Substitutions in a nanobody directed at an addiction module antidote protein

Target, an addiction module antidote protein from Pseudomonadota: MSQVLEDGDNDELIRSLGHIAKAKGMAVVAKDSGLGRESLYKALSPGSQPRFETITKVINALGLKISIHT

Starting design, a nanobody (VHH): QVQLVESGGGVVQPGRSLRLSCAASGSTFNSISMGWYRQAPGKQRELVASIHTIDGRINYADSVKGRFTISRDNSKNTMYLQMNSLKPEDTAVYYCYALLLEEAPGGPAYLSFYWGQGTQVTVSS

Structure prediction before any mutation:
């Protein structure tokens, strides 16, 4: 369950968040997440390994919740 | 709700091919990503291949590039992983997943991960 969020398989989550953030506007997401613009771009870069707190801030700034179904 | 069922796993010799199928029940039209992960015994689950539905981008793990091909057949609500030139290192349980952006009326949107139960692939002489 938490394996998707805590293991080395975060790449797809980060990539998906990047797509959503671009659609909403990176400047808006940076402001709403409390991240600097450069920090947001780095955190959402393919292959990055952002901290869980950073991922959570982006998710919250996008107005999203996470659910996992098996 | 969405349910995913993998099929097509089996035992094959090195150098041979397999095609995995992931049949989805329920609507996946609002998916943002679909793809395959695998997990070998004692290892973490790793991304194998993904399709981003909105822009059609496909990503592969470096270890499978040139050997594996992901595709979708929307008319059958089914995703495939063609695995060529299989190696012993490809031995794992393969899981399909779908990541959906689900909205509740009047509520928050969810990033919902749906996982299949897995299909075993064993590459051994």
């Amino acid at each position: 369950m938490s394996q998707v969020l805590e293991d080395g398989d975060n790449d797809e989550l980060i990539r998906s968040l990047g797509h959503i953030a671009k659609a909403k506007g990176m400047a808006v997401v940076a402001k709403d997440s409390g991240l600097g613009r450069e920090s947001l771009y780095k955190a959402l870069s393919p292959g990055s390994q952002p901290r869980f707190e950073t991922i959570t801030k982006v998710i919250n700034a996008l107005g999203l919740k996470i659910s996992i179904h098996t | 709700q969405v349910q995913l069922v993998e099929s097509g796993g089996g035992v094959v010799q090195p150098g041979r091919s397999l095609r995995l199928s992931c049949a989805a029940s329920g609507s996946t039209f609002n998916s943002i990503s679909m793809g395959w992960y695998r997990q070998a015994p004692g290892k973490q689950r790793e991304l194998v291949a993904s399709i981003h539905t909105i822009d059609g981008r496909i990503n592969y793990a470096d270890s499978v590039k040139g050997r594996f091909t992901i595709s979708r057949d929307n008319s059958k609500n089914t995703m495939y992983l063609q695995m060529n030139s299989l190696k012993p290192e490809d031995t794992a349980v393969y899981y399909c997943y779908a990541l959906l952006l689900e909205e509740a009326p009047g509520g928050p949107a969810y990033l919902s991960f749906y996982w299949g139960q897995g299909t075993q692939v064993t590459v051994s002489s």

Both chains are numbered sequentially, without antibody-specific numbering. The site combines a helical face of the target, including Glu12, Arg15, Ser16 and His19, with a strand running from Lys65 to His69. The binder's CDR1 and CDR2 meet the helix, while CDR3 pairs with the strand, backbone to backbone. All structures and binding effects are predictions from modelled interfaces, not measurements.

1. The p.Tyr114Glu mutant is predicted to bind less strongly than the starting design. Tyr114, in CDR3, packs against the target's His69, whereas the glutamate version yields no reliable model of the complex. A short, charged side chain may be a poor replacement for that ring contact.

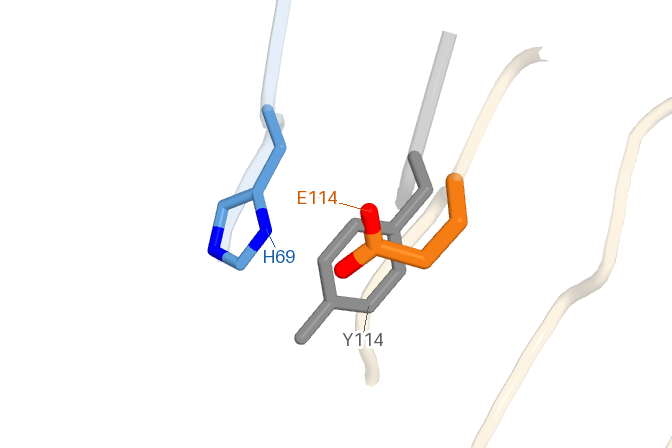
The p.Tyr114Glu substitution beside target His69, with the old side chain gray, the new one orange and target residues blue. Dashes in these pictures mark polar contacts in a single prediction; the description keeps to bonds found in a majority of the models.

2. If p.Arg57Tyr/p.Pro108Gln/p.Phe113Tyr is applied, predicted binding goes up. In CDR2, Arg57 has no stable contact, but Tyr57 packs on the target's Arg15, plausibly sparing a repulsion between positive charges. In CDR3, Gln108 retains proline's packing on target Lys65 and adds a hydrogen bond to the Gly63 backbone. Tyr113 keeps phenylalanine's strand pairing and its packing on target Leu13 and Ile68. Elsewhere, binder Leu47 reaches Glu12 and Asp55 bonds to His19, while Ser33 loses its bond to Glu12 and His52 leaves Ser16. This mutant alone cannot apportion the credit, and all three substitutions carry forward.

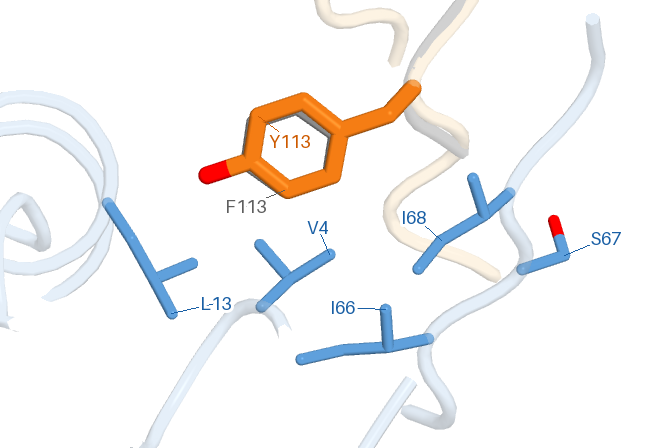
The p.Phe113Tyr substitution with target Val4, Leu13, Ile66, Ser67 and Ile68.

3. Should p.His52Tyr/p.Ile54Leu/p.Ser112Phe be adopted, the target is expected to be held far more weakly than by the best design so far. Beforehand, His52 in CDR2 bonds to the target's Glu12 and packs on Glu12 and Arg15, Ile54 rests on His19, and Ser112 in CDR3 bonds to Ser67. Afterwards, no dependable complex emerges. The larger rings may crowd the interface, but no substitution is isolated.

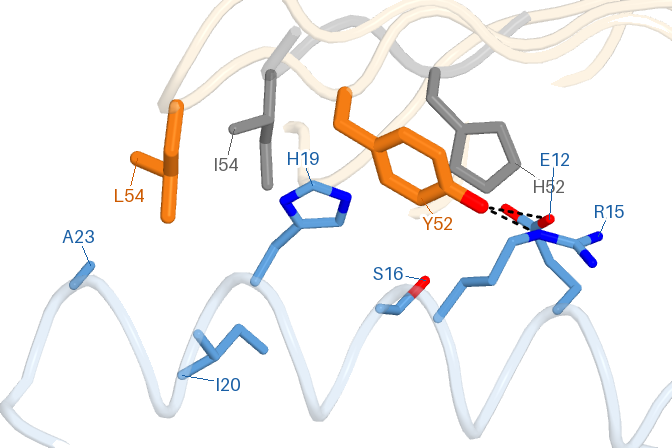
The p.His52Tyr/p.Ile54Leu substitutions with target Glu12, Arg15, Ser16, His19, Ile20 and Ala23.

4. The p.His52Tyr/p.Ala109Tyr/p.Tyr114Thr mutant is computed to bind far less strongly than the best design so far. It alters the His52 contact with the helix, the Ala109 that pairs with target Lys65, and the ring lying on target His69. The model cannot place it with confidence. Tyr52 is a suspect, being shared with the previous mutant, although the CDR3 changes could also be responsible.

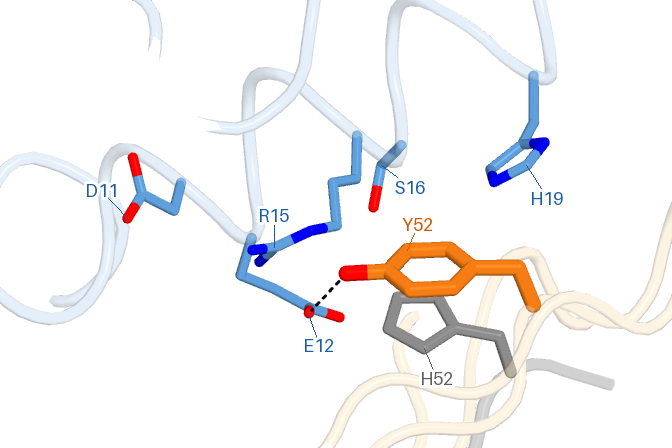
The p.His52Tyr substitution with target Asp11, Glu12, Arg15, Ser16 and His19.

5. With p.Tyr113Phe applied, predicted binding stays about flat. Phenylalanine keeps the backbone bonds to target Ser67 and His69 and the packing on Leu13 and Ile68, and it also touches Ile66. This hydrophobic patch apparently accepts either ring, which suggests that the gain in mutant 2 comes from position 57, position 108 or both. Tyr113 stays.

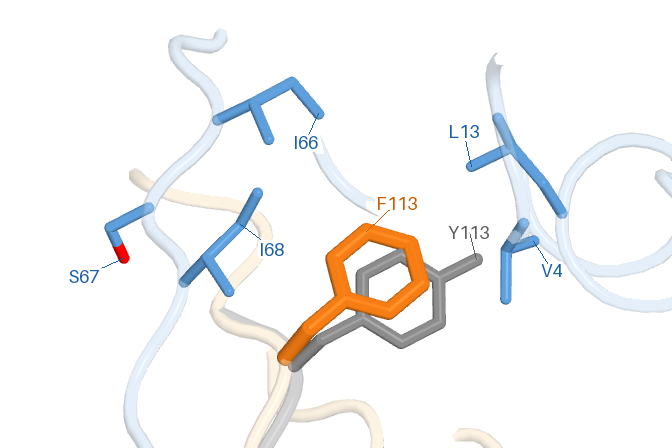
The p.Tyr113Phe substitution with target Val4, Leu13, Ile66, Ser67 and Ile68.

6. Should p.Tyr110Glu be adopted, the modelled hold on the target weakens. Tyr110, in CDR3, packs on the target's Lys65, and glutamate leaves the binder without a credible placement. Opposite charges might seem a natural match, but nonpolar contact or a preference for strand geometry may matter more here.

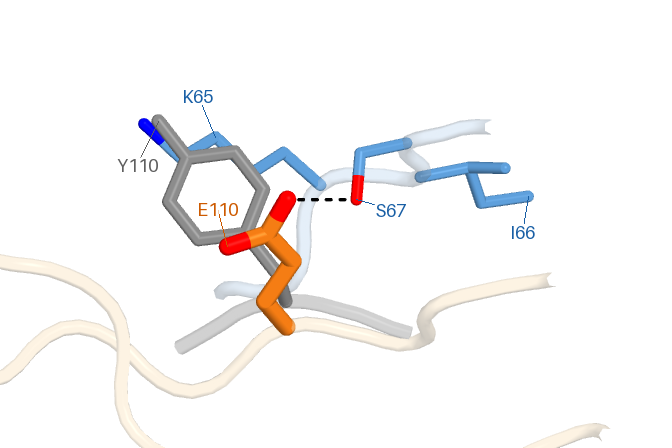
The p.Tyr110Glu substitution with target Lys65, Ile66 and Ser67.

7. The p.Ile32Leu mutant is predicted to bind more strongly than the best design so far. Both side chains pack from CDR1 onto the target's Ser16, so the contacts do not explain the gain. Leucine branches farther from the backbone and may sit more comfortably against the helix. It carries forward.

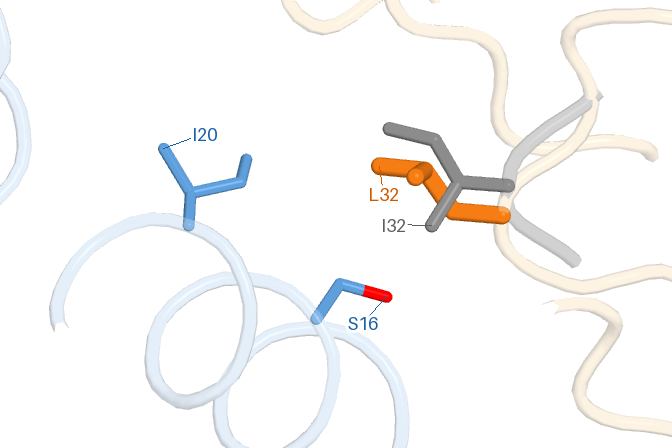
The p.Ile32Leu substitution with target Ser16 and Ile20.

8. If p.Ser33Asn/p.Tyr110Leu/p.Tyr114Met is applied, computed binding goes down. In CDR1, Ser33 only brushes the target's Glu12 and Ser16, whereas Asn33 bonds to Glu12. Met114 still packs on His69, but Leu110 merely grazes Lys65, and binder Ser112 loses its bond to Ser67. Looser contact along the strand may outweigh the new helix bond.

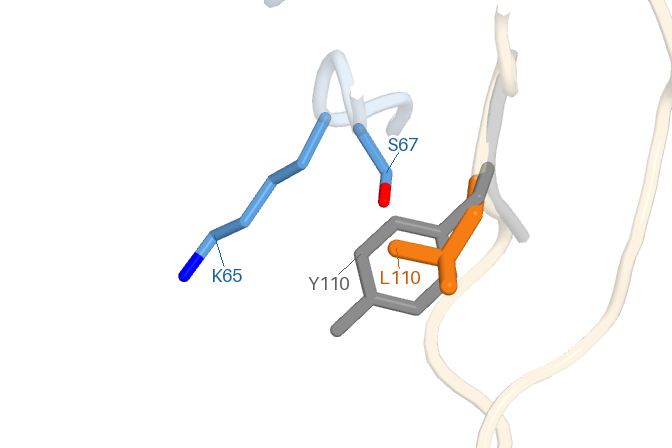
The p.Tyr110Leu substitution with target Lys65 and Ser67.

9. On adopting p.Gln108Glu, the binder is expected to hold the target more weakly. Gln108 bonds to the backbone of target Gly63 and packs on Lys65, while Glu108 maintains neither contact. The two are nearly identical in shape, but a carboxylate cannot donate a hydrogen bond to a backbone carbonyl, which probably accounts for the loss.

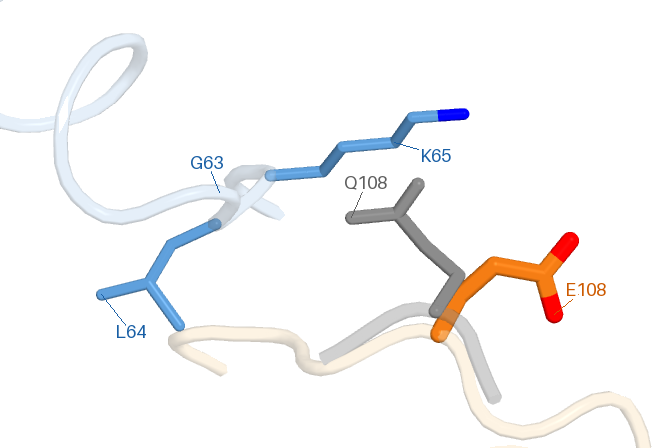
The p.Gln108Glu substitution with target Gly63, Leu64 and Lys65.

10. The p.Ser50Thr/p.Leu111Phe/p.Tyr114Phe mutant is predicted to bind far less strongly than the best design so far. Ser50, in CDR2, bonds to the target's Glu12, and Tyr114 lies on His69. Leu111 pairs with the strand and packs on target Leu17 and Leu64. Although each change looks conservative, together they give no trustworthy complex. Extra bulk at 50 or 111 is a possible but untested cause.

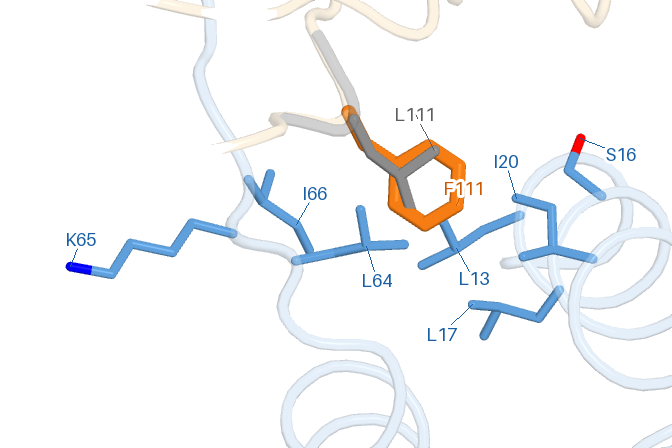
The p.Leu111Phe substitution with target Leu13, Ser16, Leu17, Ile20, Leu64, Lys65 and Ile66.

11. If p.His52Asn is applied, predicted binding goes up. Asparagine gives up histidine's hydrogen bond and packing with target Glu12, keeps the packing on Arg15 and bonds to Ser16. A smaller polar group seems to fit this part of the helix better, consistent with the poor showing of both Tyr52 mutants. Asn52 carries forward.

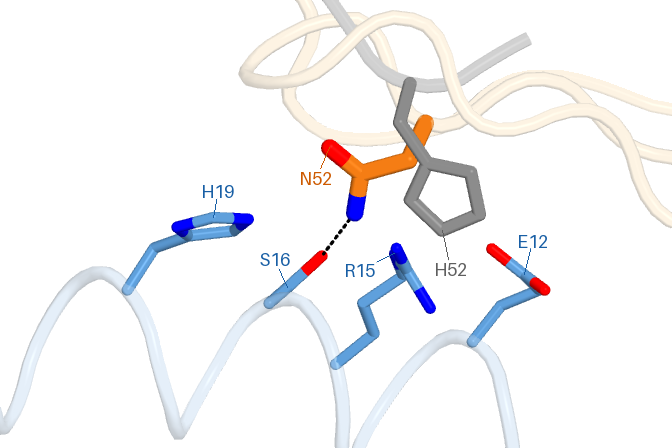
The p.His52Asn substitution with target Glu12, Arg15, Ser16 and His19.

12. Should p.Tyr97Glu be adopted, the target is held more tightly in the prediction. Tyr97, at the base of CDR3, only skims the target's Glu12, and Glu97 has no persistent contact. Binder Tyr113 gains packing on target Val4, so the benefit may be indirect, through the seating of the loop. Glu97 carries forward.

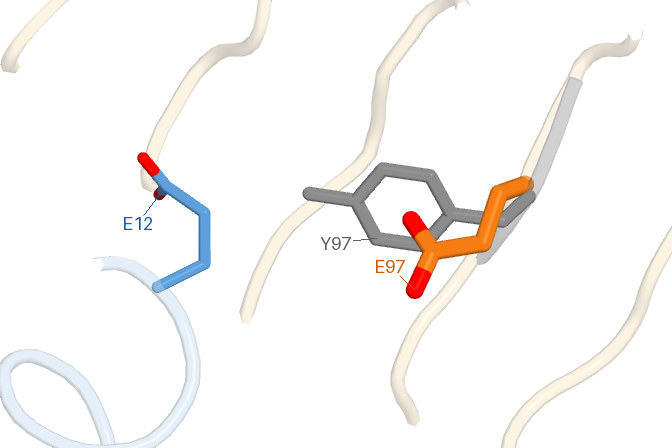
The p.Tyr97Glu substitution with target Glu12.

13. The p.Asp55Leu mutant is computed to bind far less strongly than the best design so far. Asp55, in CDR2, forms a salt bridge with the target's Arg15 and both bonds to and packs on His19. Leucine does none of this, and binder Asn52 and Leu99 lose their packing on Arg15 and Leu13, respectively. The carboxylate appears to anchor the loop to the helix.

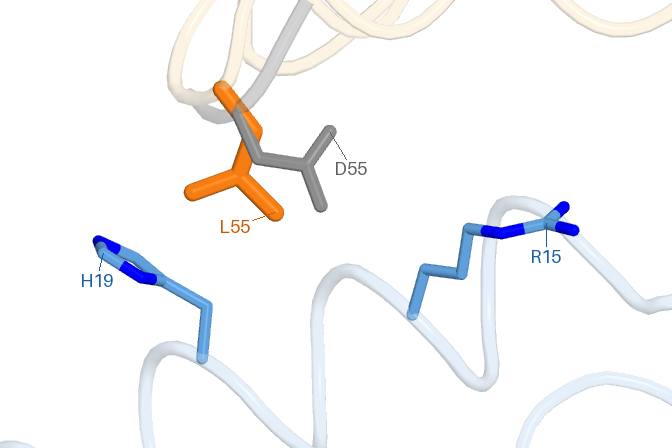
The p.Asp55Leu substitution with target Arg15 and His19.

14. If p.Ser112Gly is applied, modelled binding goes down. Serine's hydrogen bond to target Ser67 gives way to faint contact with Ser67 and His69. Binder Tyr37 also leaves Asp9, and Tyr113 leaves Val4. Beyond removing a hydroxyl, glycine may make the paired stretch of CDR3 too flexible.

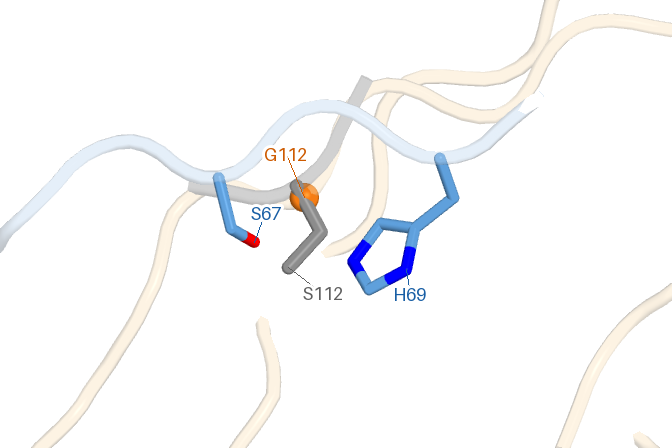
The p.Ser112Gly substitution with target Ser67 and His69.

15. Should p.Tyr110Val be adopted, the target is predicted to be held about equally tightly. Valine packs on target Ser67 instead of Lys65, while binder Leu99 leaves Leu13 and Ser112 loses its bond to Ser67. Neither the ring at 110 nor that bond therefore looks essential. Valine favors strands, which may explain why it is tolerated where glutamate is not. Tyr110 stays.

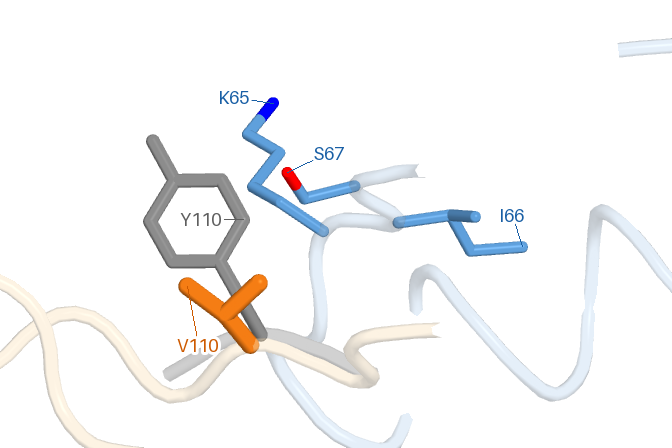
The p.Tyr110Val substitution with target Lys65, Ile66 and Ser67.

16. The p.Leu32Gln/p.Ser112Gln/p.Tyr114Gln mutant is expected to bind less strongly than the best design so far. Gln32 keeps the contact with target Ser16 and adds Ile20. Gln112 trades the Ser67 bond for packing on His69, which Gln114 also touches in place of tyrosine. Binder Asn52 gains a bond to Glu12, and Leu101 reaches Ile20. These additions do not explain the decline, which may reflect flexible polar side chains packing less well than leucine and tyrosine.

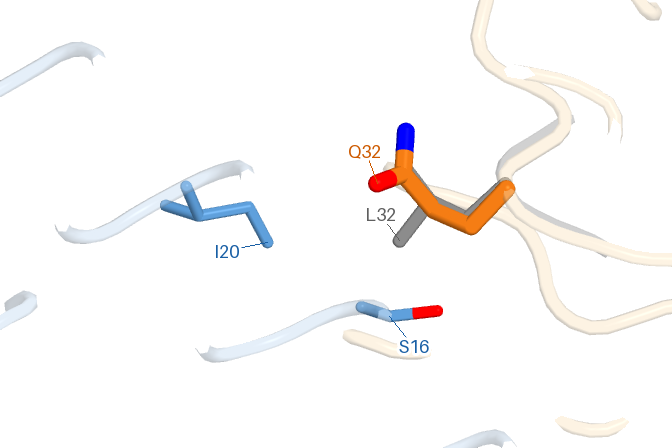
The p.Leu32Gln substitution with target Ser16 and Ile20.

17. If p.Ile54Val/p.Ala109Arg/p.Tyr110Val is applied, computed binding stays roughly flat. Val54 packs on target His19 as isoleucine does. Arg109 preserves the pairing with Lys65, bonds to the Leu62 backbone and packs on Leu64, while Val110 shifts from Lys65 to Ile66 and Ser67. Binder Tyr37, Leu99 and Ser112 lose their contacts with Asp9, Leu13 and Ser67, respectively. Gains and losses may cancel, and none of these substitutions is kept.

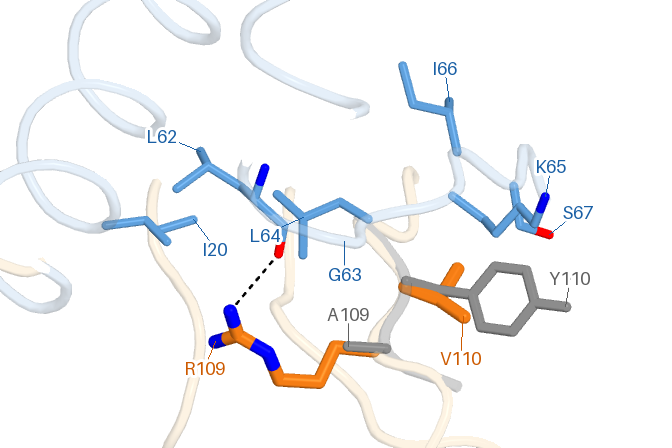
The p.Ala109Arg/p.Tyr110Val substitutions with target Ile20 and the stretch from Leu62 to Ser67.

The best design overall is mutant 12, which carries p.Ile32Leu/p.His52Asn/p.Arg57Tyr/p.Tyr97Glu/p.Pro108Gln/p.Phe113Tyr. Its interface is modelled with confidence, and it is predicted to bind far more strongly than the starting design.

Final design: QVQLVESGGGVVQPGRSLRLSCAASGSTFNSLSMGWYRQAPGKQRELVASINTIDGYINYADSVKGRFTISRDNSKNTMYLQMNSLKPEDTAVYYCEALLLEEAPGGQAYLSYYWGQGTQVTVSS

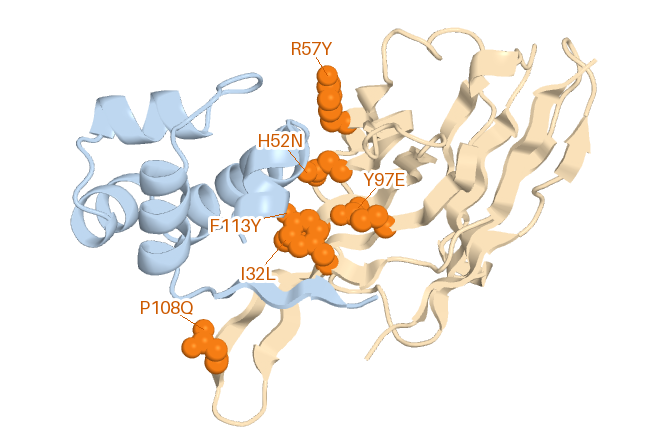
The whole final complex, with the target pale blue, the binder pale orange and side chains that differ from the start as orange spheres.

On the target's helix, the predictions favor an acidic side chain at binder position 55, facing Arg15 and His19. They also favor a small polar residue at 52 and leucine at 32, beside Ser16, although the bond from Asn52 to Ser16 does not persist in the final model. Ser50 supplies a bond to Glu12, and Tyr57 covers Arg15, though neither is tested alone. Glutamate is preferred to tyrosine at 97, apparently for indirect reasons.

Along the target's strand, the predictions favor intact backbone pairing through binder positions 109, 111, 113 and 115. The preferred side chains are a hydrogen-bond donor at 108 for Gly63, tyrosine or valine at 110, serine over glycine at 112, and either phenylalanine or tyrosine at 113 for the hydrophobic patch around Ile68. Leu111 and Tyr114 are best retained, since every mutant altering them fares worse, mostly in combination with other changes. The substitutions to avoid are leucine at 55, glycine at 112 and glutamate at 108, 110 or 114, even with the target's Lys65 nearby. Larger rings at 52, 111 and 112 also call for caution, though they appear only in combined mutants.